# Tuning an antibody Fv against a bacterial FeoA family protein

The target, a bacterial FeoA family protein: MRKRTGKPCTESPAYSGRIKLIEATIGEKYIVESIDKDDPSILRKLCSMGILPGVEVIVRRKQPTIIFEVYHSRFAVDKLIGDKIYVKQLHSHS

The starting Fv, numbered sequentially along each chain: VH: QVQLQQSGPRLVRPSQTLSLTCAISGDSITNPMVHWSWIRQSPSRGLEWLGRTFYYEKFFNDYAVSVKSRITVNPDTSRNQFTLQLNSVTPEDTALYYCARFPLGPGPFSFDYWGQGTLVTVSS VL: QSALTQPASVSGSPGQSITISCTGTSSDDGGLQSVSWYQQHPDKAPKVLLYDVSKRPSGVSSRFSGSKSGNTASLTISGLQAEDQADYHCSSIGFDPYLVFGGGTKLTVL

Here is the predicted structure of the unmutated complex.
């Protein structure tokens, strides 16, 4: 059965799909939408940094490591950790 | 108002376990936007972060490398407190011990509330 | 052996300005992160003076200011007063998410 609810996955834009942290536009504000929980040691590290759903982040640099700001702090993470963070940008959000 | 009240023995014999308790009022040990730490201070080492417990769907612990093989931090949700256990102590573990609260964003990312301190002497 | 290096002591006379440095060995780009400063009077727990390098909590005098250049943060106390005599500690969030403290600085007001 290929019939879905009648919509492609890209047509549910209430929250405009999530992107990886590395794909965020440098200098623009995003909100953490989800974090990947499959590796307990990485999950612990993300939680210890305060990188939780709903938290605001700004990417400042993408190479050689990802540098981003969470409120008052800048963090540098490698690709392995960075690939576990998904963000979104809400349009018309004030 | 957040307050941290410490309790526990002030003298411990070498090779035994140092155990201290920090009772929390005005906040919850399960607050996911706050980490709960143990810190000690001695003239030779200054302030030394030992470890923390924090909650996100379950409790996690994180320990300083220098004590990782000997330390346990135990949260207790029913009493809203957390306990330090440091095994196999030596006189070098003699220090003033503090528990402290560390708020995450949007908080200041600094230790904003401290217990009153407990001077623990490790001696025969 | 602290990951953050502070001078062991500094001194100044009332009314002067003094500066306490805090230097890390962090390999992160941008140098020290989320630097905080704590004041500790004898027989008291440390109290936060500054967070995020330069921000003051409510109730902290504007005589306390902070800055950072590369891998060195600085606490400046202007208009030095007798009650400023205390130990001062810096902290940072490092490459590892662990918190680290500096070795501490004893300020003597002459």
């Amino acid at each position: 059965m290929r019939k879905r609810t009648g919509k492609p996955c890209t047509e549910s834009p209430a929250y405009s799909g999530r992107i990886k942290l590395i794909e965020a536009t440098i200098g623009e504000k995003y909100i953490v939408e989800s974090i990947d929980k499959d590796d307990p040691s990485i999950l612990r590290k993300l939680c210890s940094m305060g990188i939780l759903p709903g938290v605001e982040v700004i990417v400042r640099r993408k190479q050689p490591t990802i540098i981003f700001e969470v409120y008052h702090s800048r963090f540098a993470v490698d690709k392995l950790i960075g690939d576990k963070i998904y963000v979104k940008q809400l349009h018309s959000h004030s | 108002q957040v307050q941290l009240q410490q309790s526990g023995p002030r003298l411990v014999r070498p090779s035994q376990t140092l155990s201290l308790t920090c009772a929390i009022s005005g906040d919850s040990i399960t607050n996911p936007m706050v980490h709960w730490s143990w810190i000690r201070q001695s003239p030779s080492r200054g302030l030394e972060w030992l470890g923390r417990t924090f909650y996100y769907e379950k409790f996690f612990n994180d320990y300083a490398v220098s004590v990782k093989s000997r330390i346990t931090v135990n949260p207790d949700t029913s009493r809203n407190q957390f306990t330090l256990q440091l095994n196999s102590v030596t006189p070098e573990d003699t220090a003033l011990y503090y528990c402290a609260r560390f708020p995450l964003g949007p908080g200041p990312f600094s230790f904003d509330y401290w217990g009153q301190g407990t001077l623990v002497t490790v001696s025969s | 052996q602290s990951a953050l290096t502070q001078p062991a002591s500094v001194s100044g006379s009332p009314g002067q300005s003094i500066t306490i440095s805090c230097t890390g060995t962090s390999s992160d780009d941008g140098g020290l992160q989320s630097v905080s400063w704590y004041q500790q009077h004898p027989d008291k727990a440390p109290k936060v003076l500054l967070y995020d390098v330069s921000k003051r909590p409510s109730g902290v005098s504007s005589r306390f200011s902070g800055s950072k250049s590369g891998n060195t943060a600085s606490l400046t106390i202007s208009g030095l007063q007798a009650e400023d005599q205390a130990d001062y500690h810096c902290s940072s969030i490092g490459f590892d998410p662990y918190l680290v403290f500096g070795g501490g600085t004893k300020l003597t007001v002459l």

All structures and binding changes here were predicted by a model that scored each interface, and none was measured.

## 1. Heavy-chain F60→L + light-chain Y51→F

Pairing a CDR-H2 mutation with a framework mutation was predicted to impair binding severely. Heavy-chain F60 had rested against target L43 and R44, while light-chain Y51 had no consistent partner. The variant could not be placed with confidence. Leucine may cover that patch less well than a flat ring, but neither mutation was tested alone.

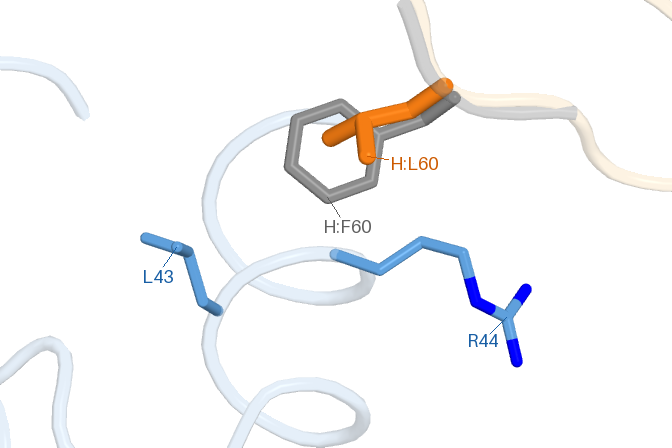
Heavy-chain F60→L superimposed on the earlier pose near target L43 and R44, with the old side chain gray, the new one orange and target residues blue. Dashes in these pictures mark polar contacts in a single prediction; the description keeps to bonds found in a majority of the models.

## 2. Light-chain D29→W

This CDR-L1 mutation was predicted to be tolerated, scoring about level with the starting design, which remained the incumbent. Aspartate had formed a salt bridge with target R61, whereas tryptophan found no lasting contact. Light-chain Q33 also left target R74, while the backbone of heavy-chain N61 gained a hydrogen bond to target R44. The salt bridge therefore seemed dispensable here.

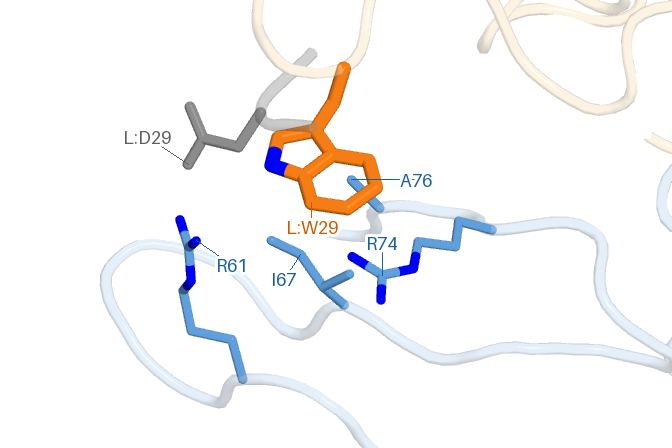
Light-chain D29→W near target R61, I67, R74 and A76, with the old binder superimposed on the new pose.

## 3. Light-chain S34→L + K55→L

With leucines in CDR-L1 and CDR-L2, predicted affinity fell sharply. Light-chain S34 had sat against target S73 and hydrogen-bonded to it, while light-chain K55 only grazed target H72. No reliable binding arrangement emerged afterward. A bulkier, nonpolar residue may fit poorly beside the target serine, although either mutation could have been responsible.

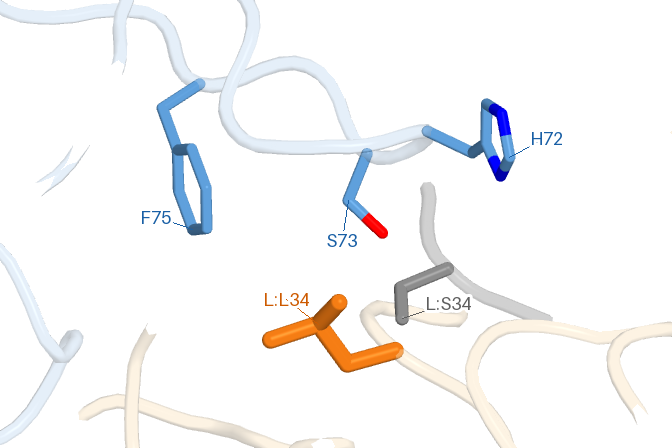
Light-chain S34→L beside target H72, S73 and F75.

## 4. Heavy-chain P32→V + M33→R

These neighboring CDR-H1 mutations scored above the incumbent and were carried forward. Valine packed against target L52, which proline had only brushed. Arginine gave up methionine's packing on that leucine and lightly touched target L52, P53 and V55. The heavy-chain N61 backbone also gained a hydrogen bond to target R44.

In effect, the hydrophobic contact moved one position along the loop. A branched valine plausibly suits the target leucine, but the gain belonged to the pair.

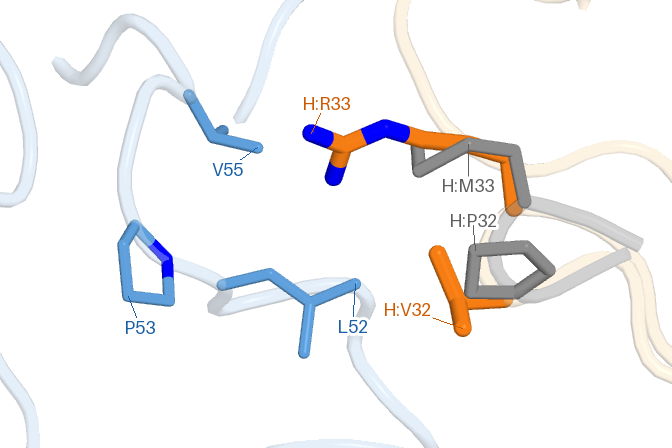
Heavy-chain P32→V + M33→R beside target L52, P53 and V55.

## 5. Heavy-chain Y56→I + light-chain S34→D

This CDR-H2 and CDR-L1 combination was far inferior by the score. Heavy-chain Y56 had covered target L43, C47 and L52, and light-chain S34 had hydrogen-bonded to target S73. The new complex was too uncertain to interpret. Removing a broad ring from a hydrophobic patch could have been costly, as could burying a charge beside the target serine.

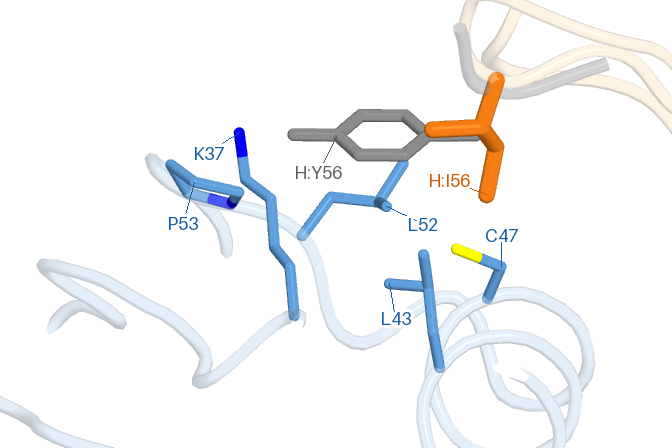
Heavy-chain Y56→I superimposed on the earlier pose near target L43, C47 and L52.

## 6. Heavy-chain F54→L + G105→M

Changing CDR-H2 and CDR-H3 together was predicted to be highly damaging. Heavy-chain F54 had lain against target R44, C47 and S48, while heavy-chain G105 skimmed target Y71. The model found no convincing placement for the variant. Leucine may have offered the target helix too little surface, or methionine may have disturbed a loop shaped by glycine's flexibility.

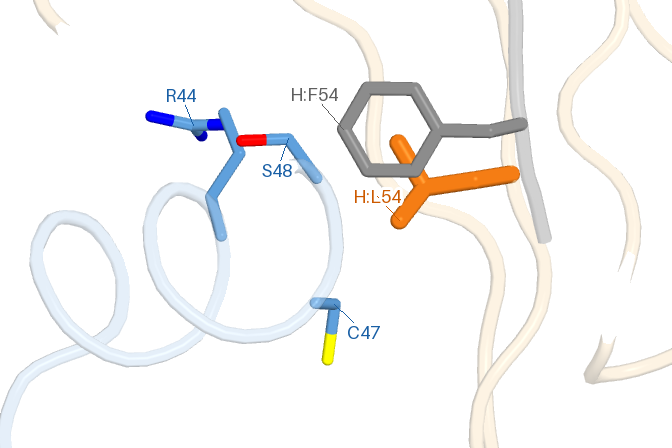
Heavy-chain F54→L beside target R44, C47 and S48.

## 7. Heavy-chain F54→Y + light-chain S34→L

The variant scored far below the incumbent. Its pose was unreliable, so the old contacts, heavy-chain F54 with the target helix and light-chain S34 with target S73, could not be followed. Tyrosine preserves the aromatic ring, and the light-chain leucine had also appeared in variant 3. That made leucine the likelier cause, without isolating it.

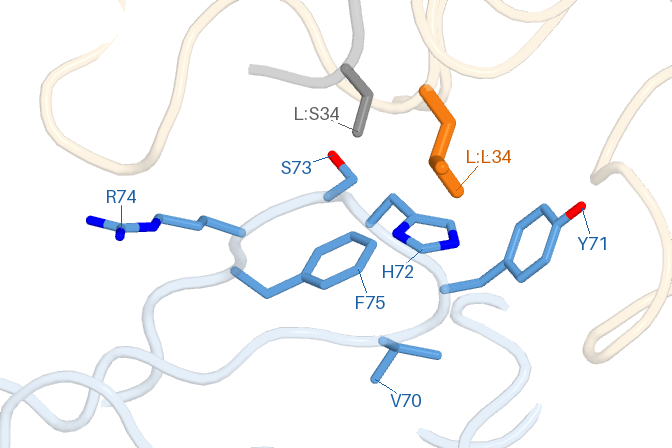
Light-chain S34→L beside target residues V70 through F75.

## 8. Heavy-chain G107→S

Predicted affinity fell with this single CDR-H3 mutation. Glycine had lightly touched target H72, and serine kept no stable contact. Elsewhere, heavy-chain R52 gained a hydrogen bond to target S48, and heavy-chain Y56 exchanged target L43 for P53. These shifts did not clearly explain the decline; the loop may need a backbone shape that glycine adopts more easily.

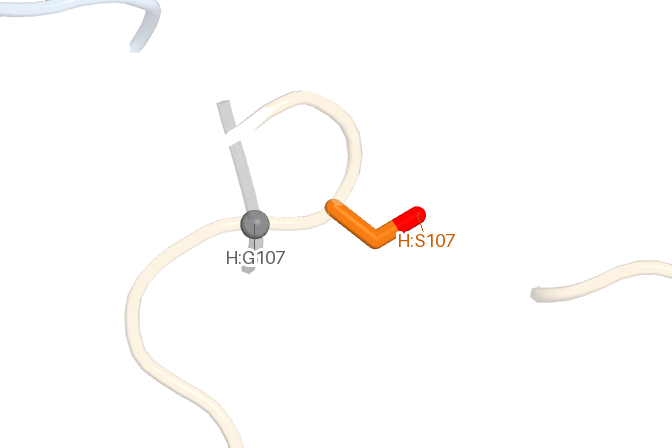
Heavy-chain G107→S, with no target residue near enough to show.

## 9. Heavy-chain F54→Y + light-chain Q33→N

This CDR-H2 and CDR-L1 pair was predicted to improve binding and became the incumbent. Tyrosine retained packing on target C47 and S48 but not R44. Where glutamine had simply leaned on target R74, the shorter asparagine packed against target S73 and R74, hydrogen-bonding to the former and to the latter's backbone. Light-chain S34 lost its own hydrogen bond to target S73.

Asparagine's amide may have been better placed along this target strand, though the two contributions were not separated. The result also strengthened the suspicion that leucine had been the trouble in variant 7.

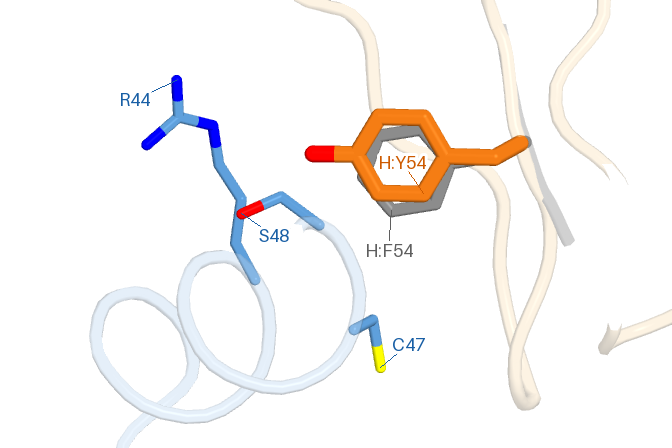
Heavy-chain F54→Y beside target R44, C47 and S48.

## 10. Heavy-chain P108→E

Glutamate at this CDR-H3 position was predicted to be damaging. Proline's faint contact with target H72 disappeared, heavy-chain F109 also lost that histidine, and heavy-chain V32 came away from target L52. Because proline restricts the backbone, its main role may have been to hold the neighboring phenylalanine in place.

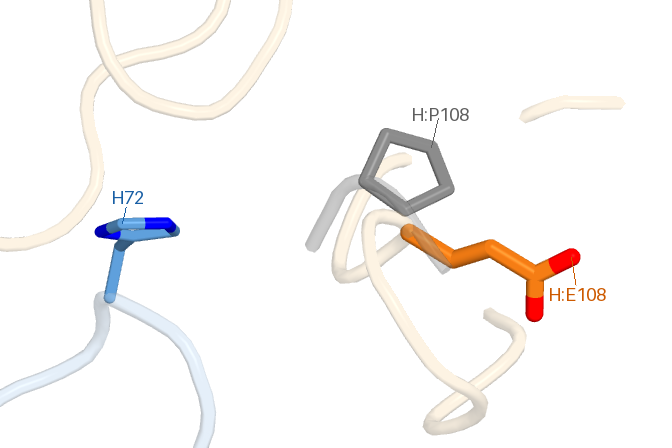
Heavy-chain P108→E near target H72.

## 11. Heavy-chain Y54→V + light-chain Y51→R

Replacing these CDR-H2 and framework tyrosines gave a variant that scored below the incumbent. Valine reached target C47 but no longer S48, and arginine lost the framework tyrosine's glancing contact with target H72. Heavy-chain V32 and F109 left target L52 and H72, respectively.

New hydrogen bonds, from the light-chain D29 backbone to target R74 and from light-chain S34 to target S73, apparently did not compensate. Like variant 6, this hinted that heavy-chain position 54 prefers a ring.

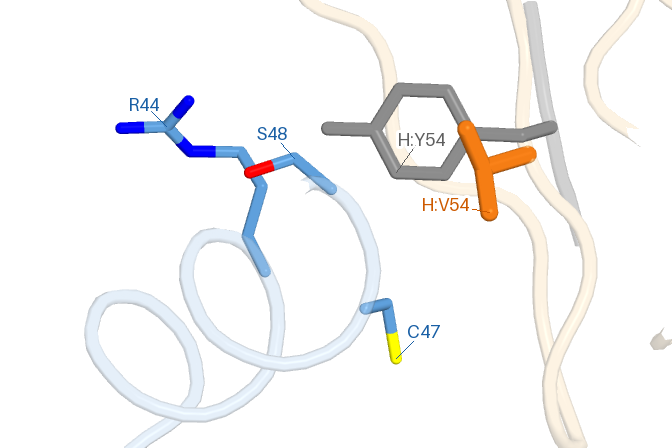
Heavy-chain Y54→V beside target R44, C47 and S48.

## 12. Heavy-chain Y56→H + F109→L

Predicted affinity dropped steeply with these CDR-H2 and CDR-H3 mutations. Tyrosine had packed against target C47 and L52, and phenylalanine against target V70, H72 and S73. No trustworthy pose remained. Histidine is smaller and more polar than tyrosine, and leucine lacks phenylalanine's flat face, so separate patches may have weakened together.

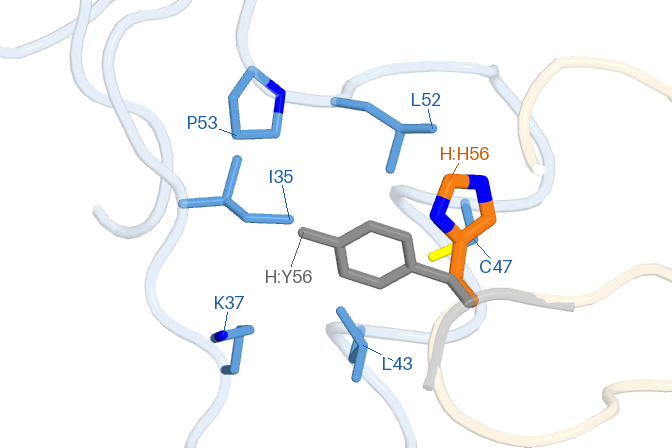
Heavy-chain Y56→H superimposed on the earlier pose near target L43, C47 and L52.

## 13. Heavy-chain Y56→W + light-chain S34→A

By the score, this combination was greatly inferior. Heavy-chain Y56 had contacted target C47 and L52, and light-chain S34 had still rested on target S73, but their replacements could not be located confidently on the target. Tryptophan may have been too large, or serine's hydroxyl may have mattered even without a hydrogen bond to the target.

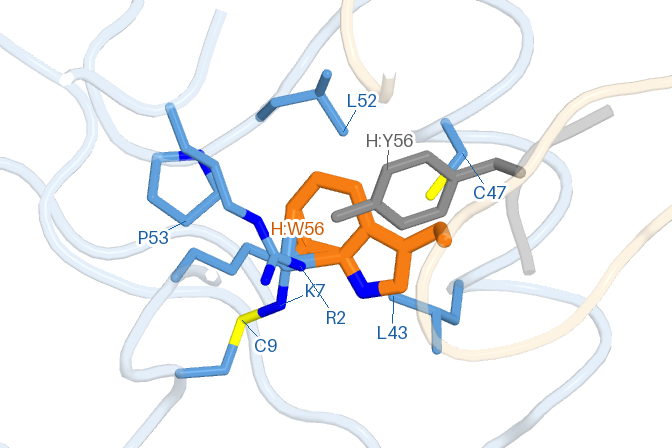
Heavy-chain Y56→W near target residues including L43, C47, L52 and P53.

## 14. Light-chain D52→N

This CDR-L2 mutation was predicted to be advantageous and joined the incumbent. Asparagine stayed against target H72 but lacked aspartate's hydrogen bond to it. Heavy-chain F109 gained packing on target F75, and light-chain F95 on target I67, while light-chain N33 stopped packing on target S73.

Here the credit went to a single mutation. Removing a charge while preserving size may have eased burial and let the aromatic residues settle against the target's strands.

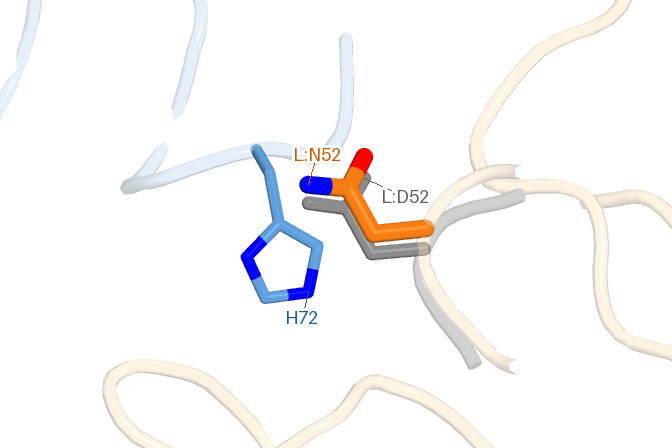
Light-chain D52→N beside target H72.

## 15. Light-chain N33→L + F95→V

Together, these CDR-L1 and CDR-L3 mutations were predicted to impair binding greatly. Leucine still touched target R74, but its side chain could not replace asparagine's hydrogen bond to that backbone. Phenylalanine had spanned target I67, R74, F75 and A76, whereas valine merely grazed target K45.

Light-chain P97 also left target S48 and M49, and heavy-chain Y54 lost a hydrogen bond to the target R44 backbone. A new one from light-chain N52 to the target H72 backbone seemed insufficient to offset such widespread loosening.

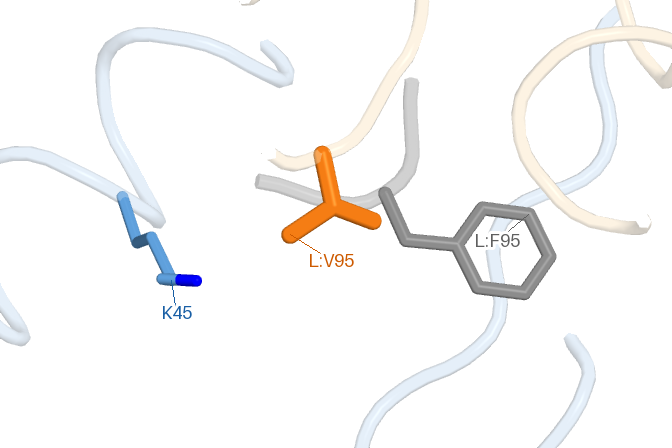
Light-chain F95→V near target K45, with the old binder superimposed on the new pose.

## 16. Heavy-chain P106→A

This small CDR-H3 change scored far below the incumbent. Alanine packed against target Y71 as proline had, so the local contact did not explain the result. Heavy-chain L104 gained target G50, but light-chain S34 lost target S73, and light-chain F95 lost target I67 and R74. Proline's rigidity may have helped position both chains.

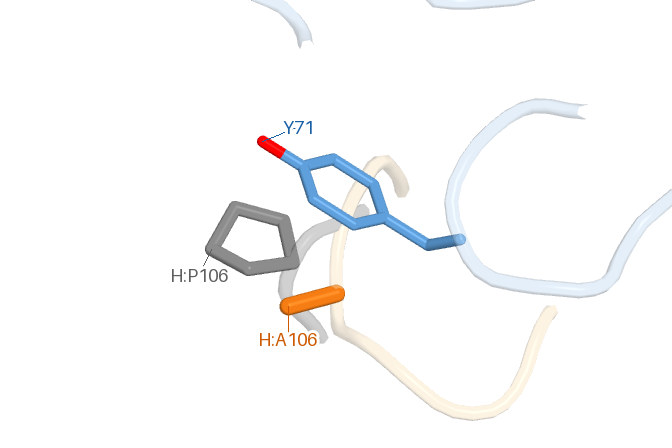
Heavy-chain P106→A beside target Y71.

## 17. Light-chain F95→V + P97→Y

A large fall in predicted affinity followed these CDR-L3 mutations. Valine kept none of phenylalanine's contacts. Tyrosine preserved proline's packing on target M49 and F75, lost target S48, and hydrogen-bonded to the target A76 backbone.

Heavy-chain L104 and light-chain K55 picked up target G50 and H72, respectively, but heavy-chain Y54 lost its bond to the target R44 backbone, and light-chain S34 left target S73. The valine shared with variant 15 was a plausible cause, though never tested alone.

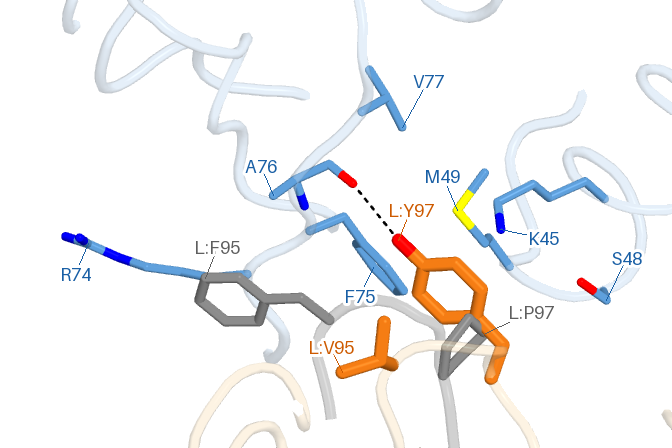
Light-chain F95→V + P97→Y near target S48, M49, R74, F75 and A76.

## The final design and what the predictions favor

Variant 14 was the overall best, carrying heavy-chain P32→V + M33→R + F54→Y and light-chain Q33→N + D52→N. It scored far above the start, with moderate confidence in its predicted interface.

The final sequence: VH: QVQLQQSGPRLVRPSQTLSLTCAISGDSITNVRVHWSWIRQSPSRGLEWLGRTYYYEKFFNDYAVSVKSRITVNPDTSRNQFTLQLNSVTPEDTALYYCARFPLGPGPFSFDYWGQGTLVTVSS VL: QSALTQPASVSGSPGQSITISCTGTSSDDGGLNSVSWYQQHPDKAPKVLLYNVSKRPSGVSSRFSGSKSGNTASLTISGLQAEDQADYHCSSIGFDPYLVFGGGTKLTVL

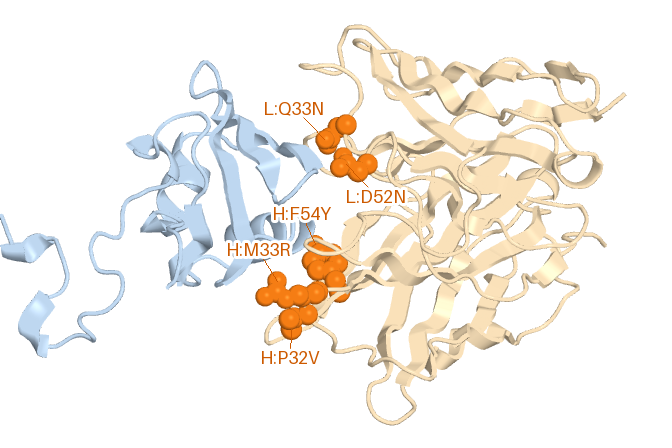
The final complex, with the target pale blue, the binder pale orange and side chains that differ from the start as orange spheres.

Around the target's helix, the predictions favor aromatic coverage: heavy-chain Y54, Y56 and F60 together met target L43, R44, C47, S48 and L52. Compact nonpolar residues filled in, with heavy-chain V32 on target L52 and light-chain P97 on target S48, M49 and F75. Heavy-chain E57 and D62 and light-chain D96 formed salt bridges with target K37, R44 and K45, respectively, though their importance went untested.

Along the target's strands, the predictions favor phenylalanines at light-chain 95 and heavy-chain 109, flanked by small, neutral polar residues: light-chain N33 at the target R74 backbone, light-chain S34 at target S73, and light-chain N52 at target H72.

The clearest changes to avoid are heavy-chain P106→A, G107→S and P108→E, each of which lowered predicted affinity alone, probably by reshaping CDR-H3. Paired mutations argue more tentatively against trading interface rings for aliphatic side chains, or replacing heavy-chain Y56 or light-chain S34. Overall, the predictions favor broad aromatic packing and short polar side chains, supported by a CDR-H3 that keeps its prolines and glycines.